# Shaping a nanobody against a DUF1488 protein

The surface this nanobody covers is a patch of beta strands with loops on either side, rich in methionine, phenylalanine and isoleucine but with polar groups among them. It belongs to a DUF1488 domain-containing protein from Paraburkholderia sp. PGU19. Every structure and binding outcome here comes from computer prediction, with nothing measured in the lab.

Target sequence: MAASNELRIMRRGGDLFFNHVYDDTILMIQVTHECLADVFGSEGAPDQDVKTLQANLSAIVKVATEKALRGEASPIRVTVADF

Starting nanobody: QVQLVESGGGSVQAGGSLRLSCAASGNTVSNYNFGWFRQAPGKEREGVAALITLLEDAYYADSVKGRFTVSLDNAKNTVYLQMNSLKPEDTALYYCAAVSIRRPGISLKTESFDYWGQGTQVTVSA

The two are predicted to dock like this:
């Protein structure tokens, strides 16, 4: 299964949504605005939130993948509580 | 429950194009993620493409990447598969499949999908 080269990110209600492929499975991931700010240091502007997400992608997808493997429903929410 | 009906199949020469339609009824397409599958005679049904409707994000089998495109028309409650640069190897019965958007994770495997259409035949001659 092949994804595009560019990560598609949707902003909704301040949170960021994107898809990630893990082990040929497509996961929909939601990262809360608070997580980007409080855990990863984003200053909160939309472009800074996107840059922060991209810079911390491996940590974010690790948490999301673990939550998906436990059977959490889509979208998989990544919050401050997960760190 | 959603019902799916494929259409748009037919015969075409290699290098040609076809667009398949998957008309959904009984529920809105926005509640489902979709897949396109195909089955050639004597072969197992294989995944061709998946569509995550929230982002309209599409994923493709390596064999069709760059030639096939999935799209969605919410107003017509229909999913499309645009097939370009067709090859004889693309000859198969093509199926549309759907699964709840709440399913955690989907893949290009039949087990990821709960609802299936009857299929539409695509035949590509050399």
């Amino acid at each position: 299964m092949a994804a595009s080269n560019e990560l598609r990110i949707m902003r909704r209600g301040g949170d960021l949504f994107f898809n990630h492929v893990y082990d040929d499975t497509i996961l929909m991931i939601q990262v809360t605005h608070e997580c980007l700010a409080d855990v990863f240091g984003s200053e909160g502007a939309p472009d800074q939130d996107v840059k922060t997400l991209q810079a911390n992608l491996s940590a974010i997808v690790k948490v999301a993948t673990e939550k998906a493997l436990r059977g959490e429903a889509s979208p998989i929410r990544v919050t401050v509580a997960d760190f | 429950q959603v019902q799916l009906v494929e259409s748009g199949g037919g015969s075409v020469q290699a290098g040609g194009s076809l667009r398949l339609s998957c008309a959904a009824s009984g529920n809105t397409v926005s509640n489902y993620n979709f897949g396109w599958f195909r089955q050639a005679p004597g072969k197992e049904r294989e995944g061709v493409a998946a569509l995550i409707t929230l982002l309209e994000d599409a994923y493709y089998a390596d064999s069709v990447k760059g030639r096939f495109t999935v799209s969605l028309d919410n107003a017509k409650n229909t999913v499309y598969l645009q097939m370009n640069s067709l090859k004889p190897e693309d000859t198969a019965l093509y199926y549309c499949a759907a699964v709840s958007i709440r399913r955690p994770g989907i893949s290009l495997k039949t087990e990821s999908f709960d609802y299936w259409g009857q299929g539409t035949q695509v035949t590509v001659s050399a």

Numbering runs sequentially along each chain, without an antibody scheme. The binder's CDR2 lies across the target's M10, F17, N19, V21 and I26 and hydrogen-bonds to R8, while CDR3 makes backbone hydrogen bonds with the target's I26 and S74. Substitutions are always in the binder, and each step is compared with the current lead, initially the starting design.

Step 1. D57N/R102G/S107I comes out far behind in the prediction. In the lead, D57 in CDR2 hydrogen-bonds to the target's N19. In CDR3, R102 pairs its backbone with the target's S74, and S107 grazes M1, D24 and T25. The variant has no reliable placement on the target, so its contacts cannot tell us which substitution matters.

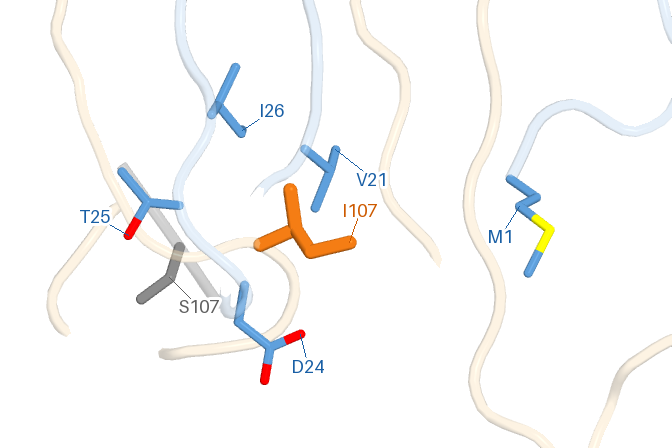
S107I near the target's M1, D24 and T25, with the old side chain gray, the new one orange and target residues blue. Dashes in these pictures mark polar contacts in a single prediction; the text follows the consensus of the predictions, so the two can differ.

Step 2. L55F/Y59R is a much poorer predicted binder. The binder's L55 normally rests against the target's M10 and F18, and Y59 covers M1, A3, V21 and I26. No trustworthy complex emerges. Putting a charge on that largely nonpolar patch is a plausible cause, though the bulkier residue at 55 may contribute.

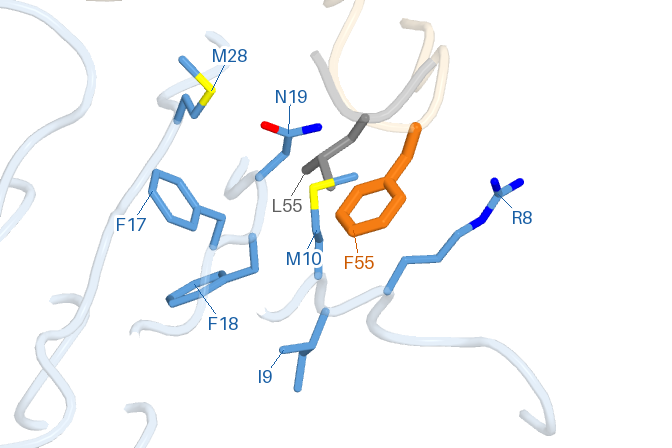
L55F beside the target's M10, F17 and F18.

Step 3. With L54V/R103N, the design falls behind in the prediction. L54 in CDR2 touches the target's M10, F17 and M28, whereas the shorter valine loses F17. Position 103 only brushes the target's S74 before and after, so the reduced reach at 54 is the likelier explanation.

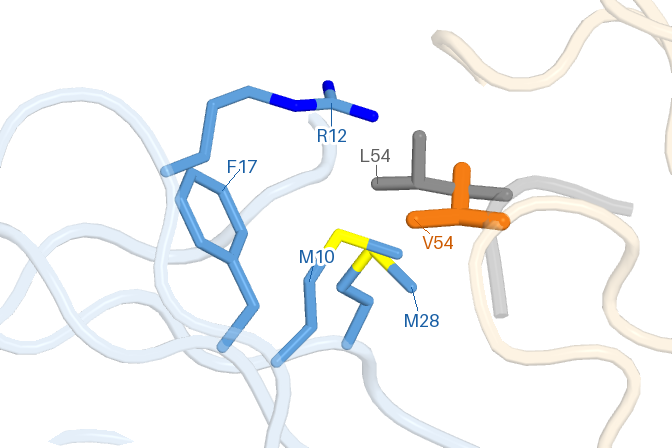
L54V with the target's M10, F17 and M28.

Step 4. Y59W/R102P/G105K makes a far poorer predicted binder. Its position on the target is uncertain, and each substitution could be responsible. Tryptophan enlarges the ring over the target's V21 and I26, proline constrains the backbone that pairs with S74, and lysine adds bulk and charge beside T25, I26 and L27.

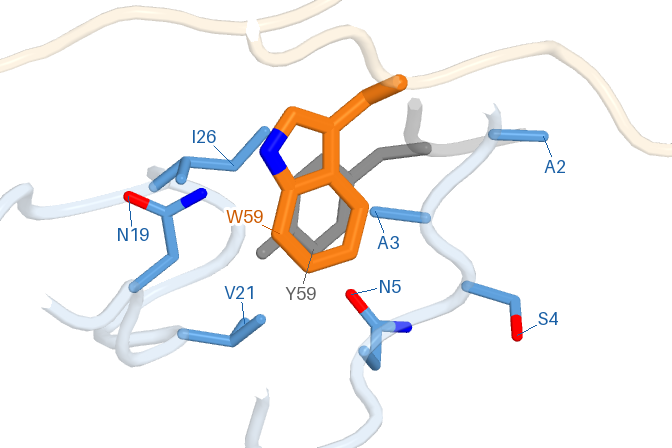
Y59W with the target's A3, V21 and I26.

Step 5. The prediction puts L54F/R102G/P104I/S107I far behind, with no dependable binding arrangement. Besides enlarging the side chain against the target's M10, F17 and M28, it adds a glycine to CDR3 and removes a proline near the target's G71 to S74 loop. A looser CDR3 could be part of the cost.

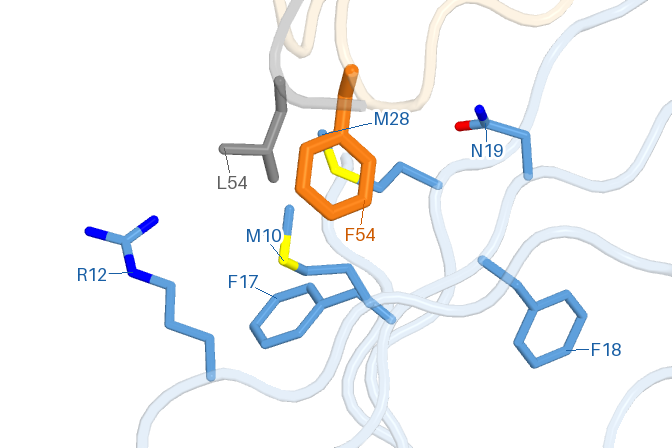
L54F among the target's M10, F17 and M28.

Step 6. Y59K/I106V/L108F is also a much poorer predicted binder. Lysine replaces the ring over the target's V21 and I26, valine shortens another side chain touching I26, and phenylalanine enlarges the one against M1. Thinner cover for I26 may matter, but the model cannot place the variant convincingly.

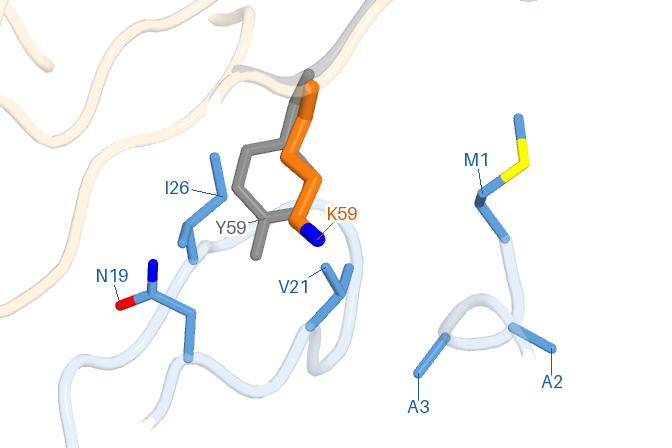
Y59K near the target's M1, V21 and I26.

Step 7. I52E/L55Q/R102K lands far behind in the prediction and yields no credible complex. The binder's I52 had rested on the target's N19 and I26, and L55 on M10 and F18. Making both CDR2 side chains polar probably suits this greasy surface badly, although the change at 102 cannot be ruled out.

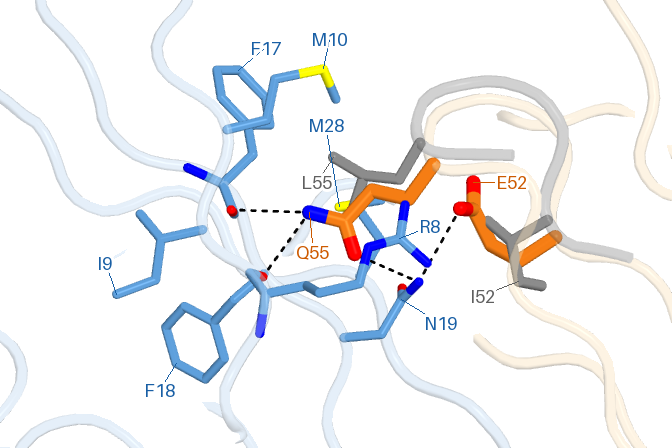
L55Q and I52E with the target's M10, F18 and N19.

Step 8. A58G/I101L is a better predicted binder and becomes the current lead. Position 58 has no consistent target contact either way, and L101 in CDR3 only skims the target's M28 and S74. Elsewhere, the binder's P104 gains contact with the target's G71, while E56 loses its backbone bond to R8, and Y59 and L108 ease off M1. These contacts do not explain the gain.

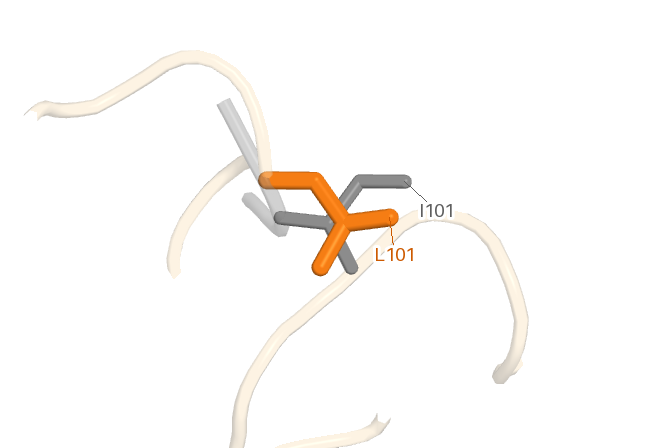
I101L, with no target residue close enough to be drawn.

Step 9. L55R/D57E/Y59T comes out far behind in the prediction, without a reliable placement. In the current lead, L55 lies along the target's R8, I9 and M10, and D57 forms a salt bridge with R8. Arginine at 55 would bring like charges together, while threonine at 59 would leave V21 and I26 less covered.

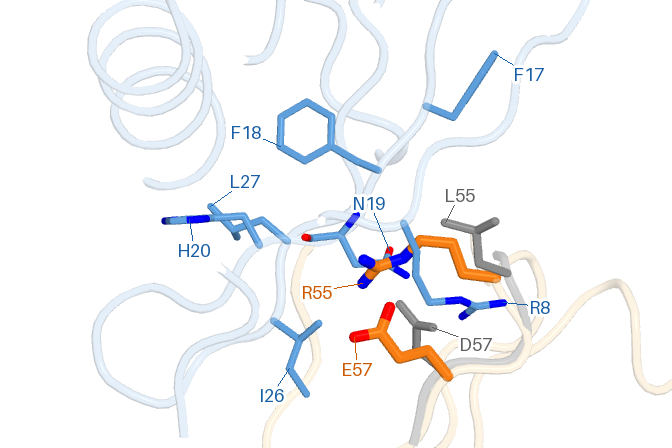
L55R and D57E, laid onto the lead's pose, near the target's R8, F17 and N19.

Step 10. L55M/D57E/Y59F/S100N comes out ahead in the prediction, and all four substitutions carry forward. M55 keeps the leucine's contacts and adds the target's F17. F59 extends from V21 and I26 to M1, A3 and N19. E57 retains the hydrogen bond to N19 and touches R8 without the salt bridge, while N100 has no steady contact. The binder's E56 regains its bond to R8, and P104 leaves G71. Broader nonpolar contact may explain the gain, though no substitution is isolated.

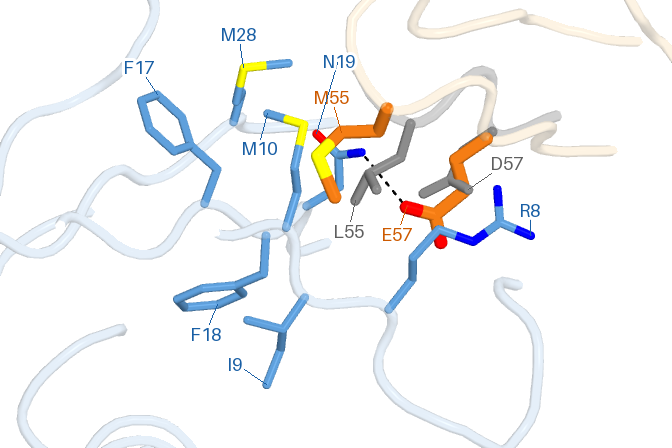
L55M and D57E with the target's R8, M10, F17 and N19.

Step 11. L54F/E57R/F59Y/S107T gives a poorer predicted binder. F54 additionally reaches the target's R12, T107 settles against T25, and Y59 keeps the phenylalanine's partners. R57, however, trades the hydrogen bond with N19 for one to the backbone of E6, and puts a positive charge beside R8. That exchange may outweigh the added contacts, as may the binder's P104 slipping off E72.

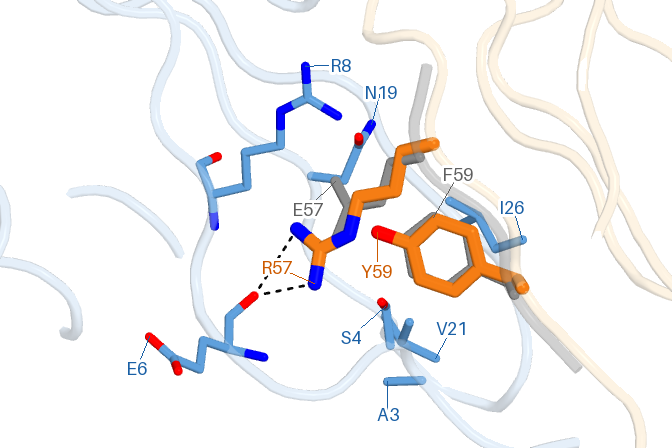
F59Y and E57R with the target's E6, R8, N19 and I26.

Step 12. L54Y/F59L/G105D/L108I trails far behind in the prediction, and no convincing complex forms. Tyrosine brings a ring and hydroxyl to the target's M10, F17 and M28, leucine removes the ring at 59, and aspartate adds charge near I26 and L27. Any of these could hurt, while position 108 had only a faint contact with M1.

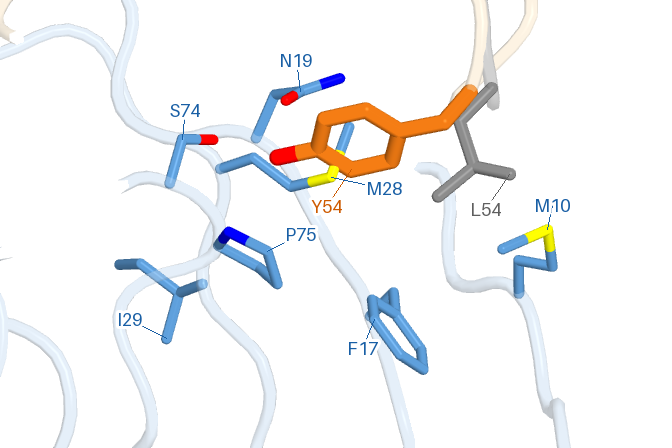
L54Y, laid onto the lead's pose, near the target's M10, F17 and M28.

Step 13. M55F/R102G/P104I is a poorer predicted binder. F55 spreads onto the target's F18, N19 and M28 and leaves I9. Meanwhile the binder's L54 loses F17 and M28 and I52 loses N19, suggesting that the ring displaces its neighbors. G102 no longer bonds to the target's S74, and I104 shifts there from E72 and A73. A new backbone bond between the binder's G58 and the target's S4 evidently does not compensate.

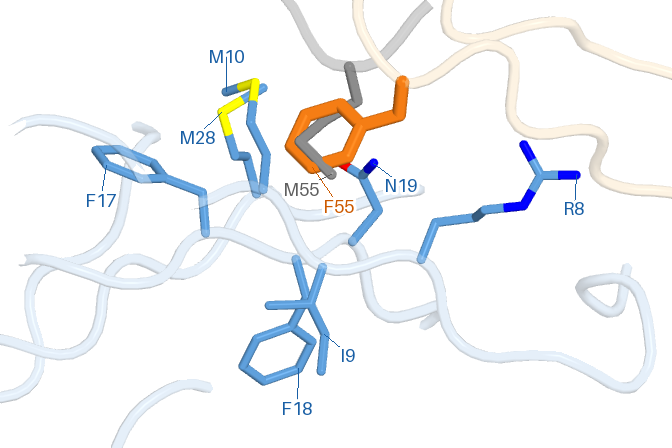
M55F among the target's F17, F18, N19 and M28.

Step 14. F59Y/I106Q finishes far behind in the prediction. Q106 preserves both the backbone bond and the contact with the target's I26, but Y59 withdraws from M1, A3 and N19. The binder's M55 and E56 also lose their backbone bonds to R8. CDR2 appears to loosen, though either substitution could be the trigger.

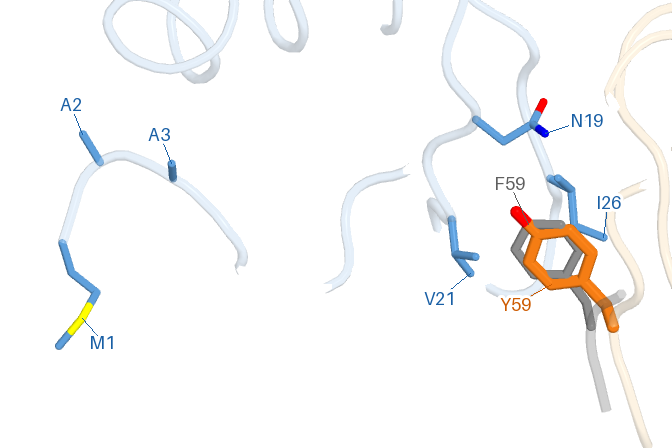
F59Y with the target's M1, A3, N19 and I26.

Step 15. L54M/G58A/P104Q is a better predicted binder and takes over as the current lead. M54 keeps the target's M10, F17 and M28, and the restored A58 has no steady contact. Q104 retains E72 and A73 and also reaches the helix residue A68, hydrogen-bonding to its backbone. Proline has no donor for such a bond, making this a plausible source of the gain.

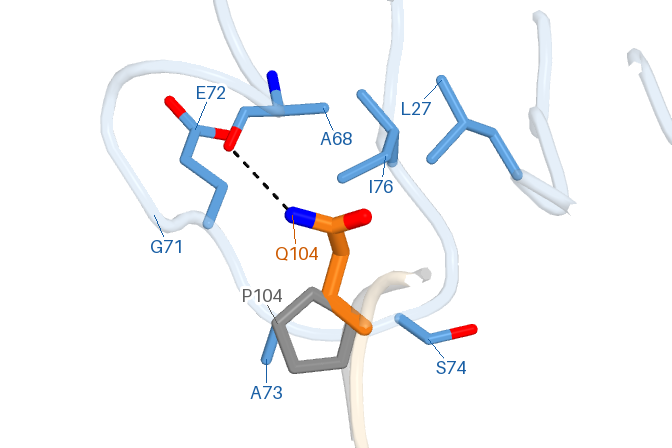
P104Q with the target's A68, E72 and A73.

Step 16. F59Y/Q104P comes out behind in the prediction. Proline gives up the target's A68, and Y59 loses N19. The binder's E56 and E57 lose their hold on R8, and framework residue K65 leaves A2. This fits a useful role for Q104, but the tyrosine may share the cost.

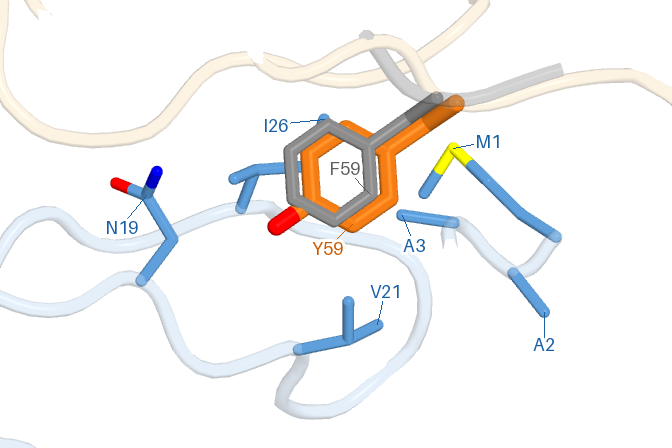
F59Y beside the target's N19, V21 and I26.

The best design overall is the one from step 15, a far better predicted binder than the start, with a confidently modelled interface. It carries L54M/L55M/D57E/Y59F/S100N/I101L/P104Q, with position 58 back at alanine.

Final nanobody: QVQLVESGGGSVQAGGSLRLSCAASGNTVSNYNFGWFRQAPGKEREGVAALITMMEEAFYADSVKGRFTVSLDNAKNTVYLQMNSLKPEDTALYYCAAVNLRRQGISLKTESFDYWGQGTQVTVSA

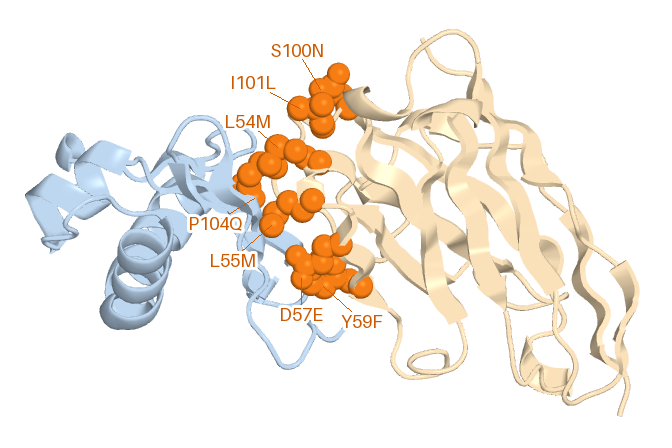
The final complex, with the target pale blue, the binder pale orange and side chains that differ from the start as orange spheres.

What does this target want? Since every step combines substitutions, the preferences remain inferences. In CDR2, the predictions favor flexible nonpolar side chains, methionine or leucine, at 54 and 55 over the target's M10 and F17. They favor an acidic residue at 57 beside R8 and N19, and phenylalanine at 59 across M1, A3, V21 and I26. In CDR3, they favor glutamine at 104 reaching the target's A68, and keeping R102 and I106 with their backbone bonds to S74 and I26. The designs that fare worse in the predictions suggest avoiding rings at 54 and 55, a shorter side chain at 54, polar residues at 52 and 55, positive charge next to the target's R8, and small or charged residues at 59.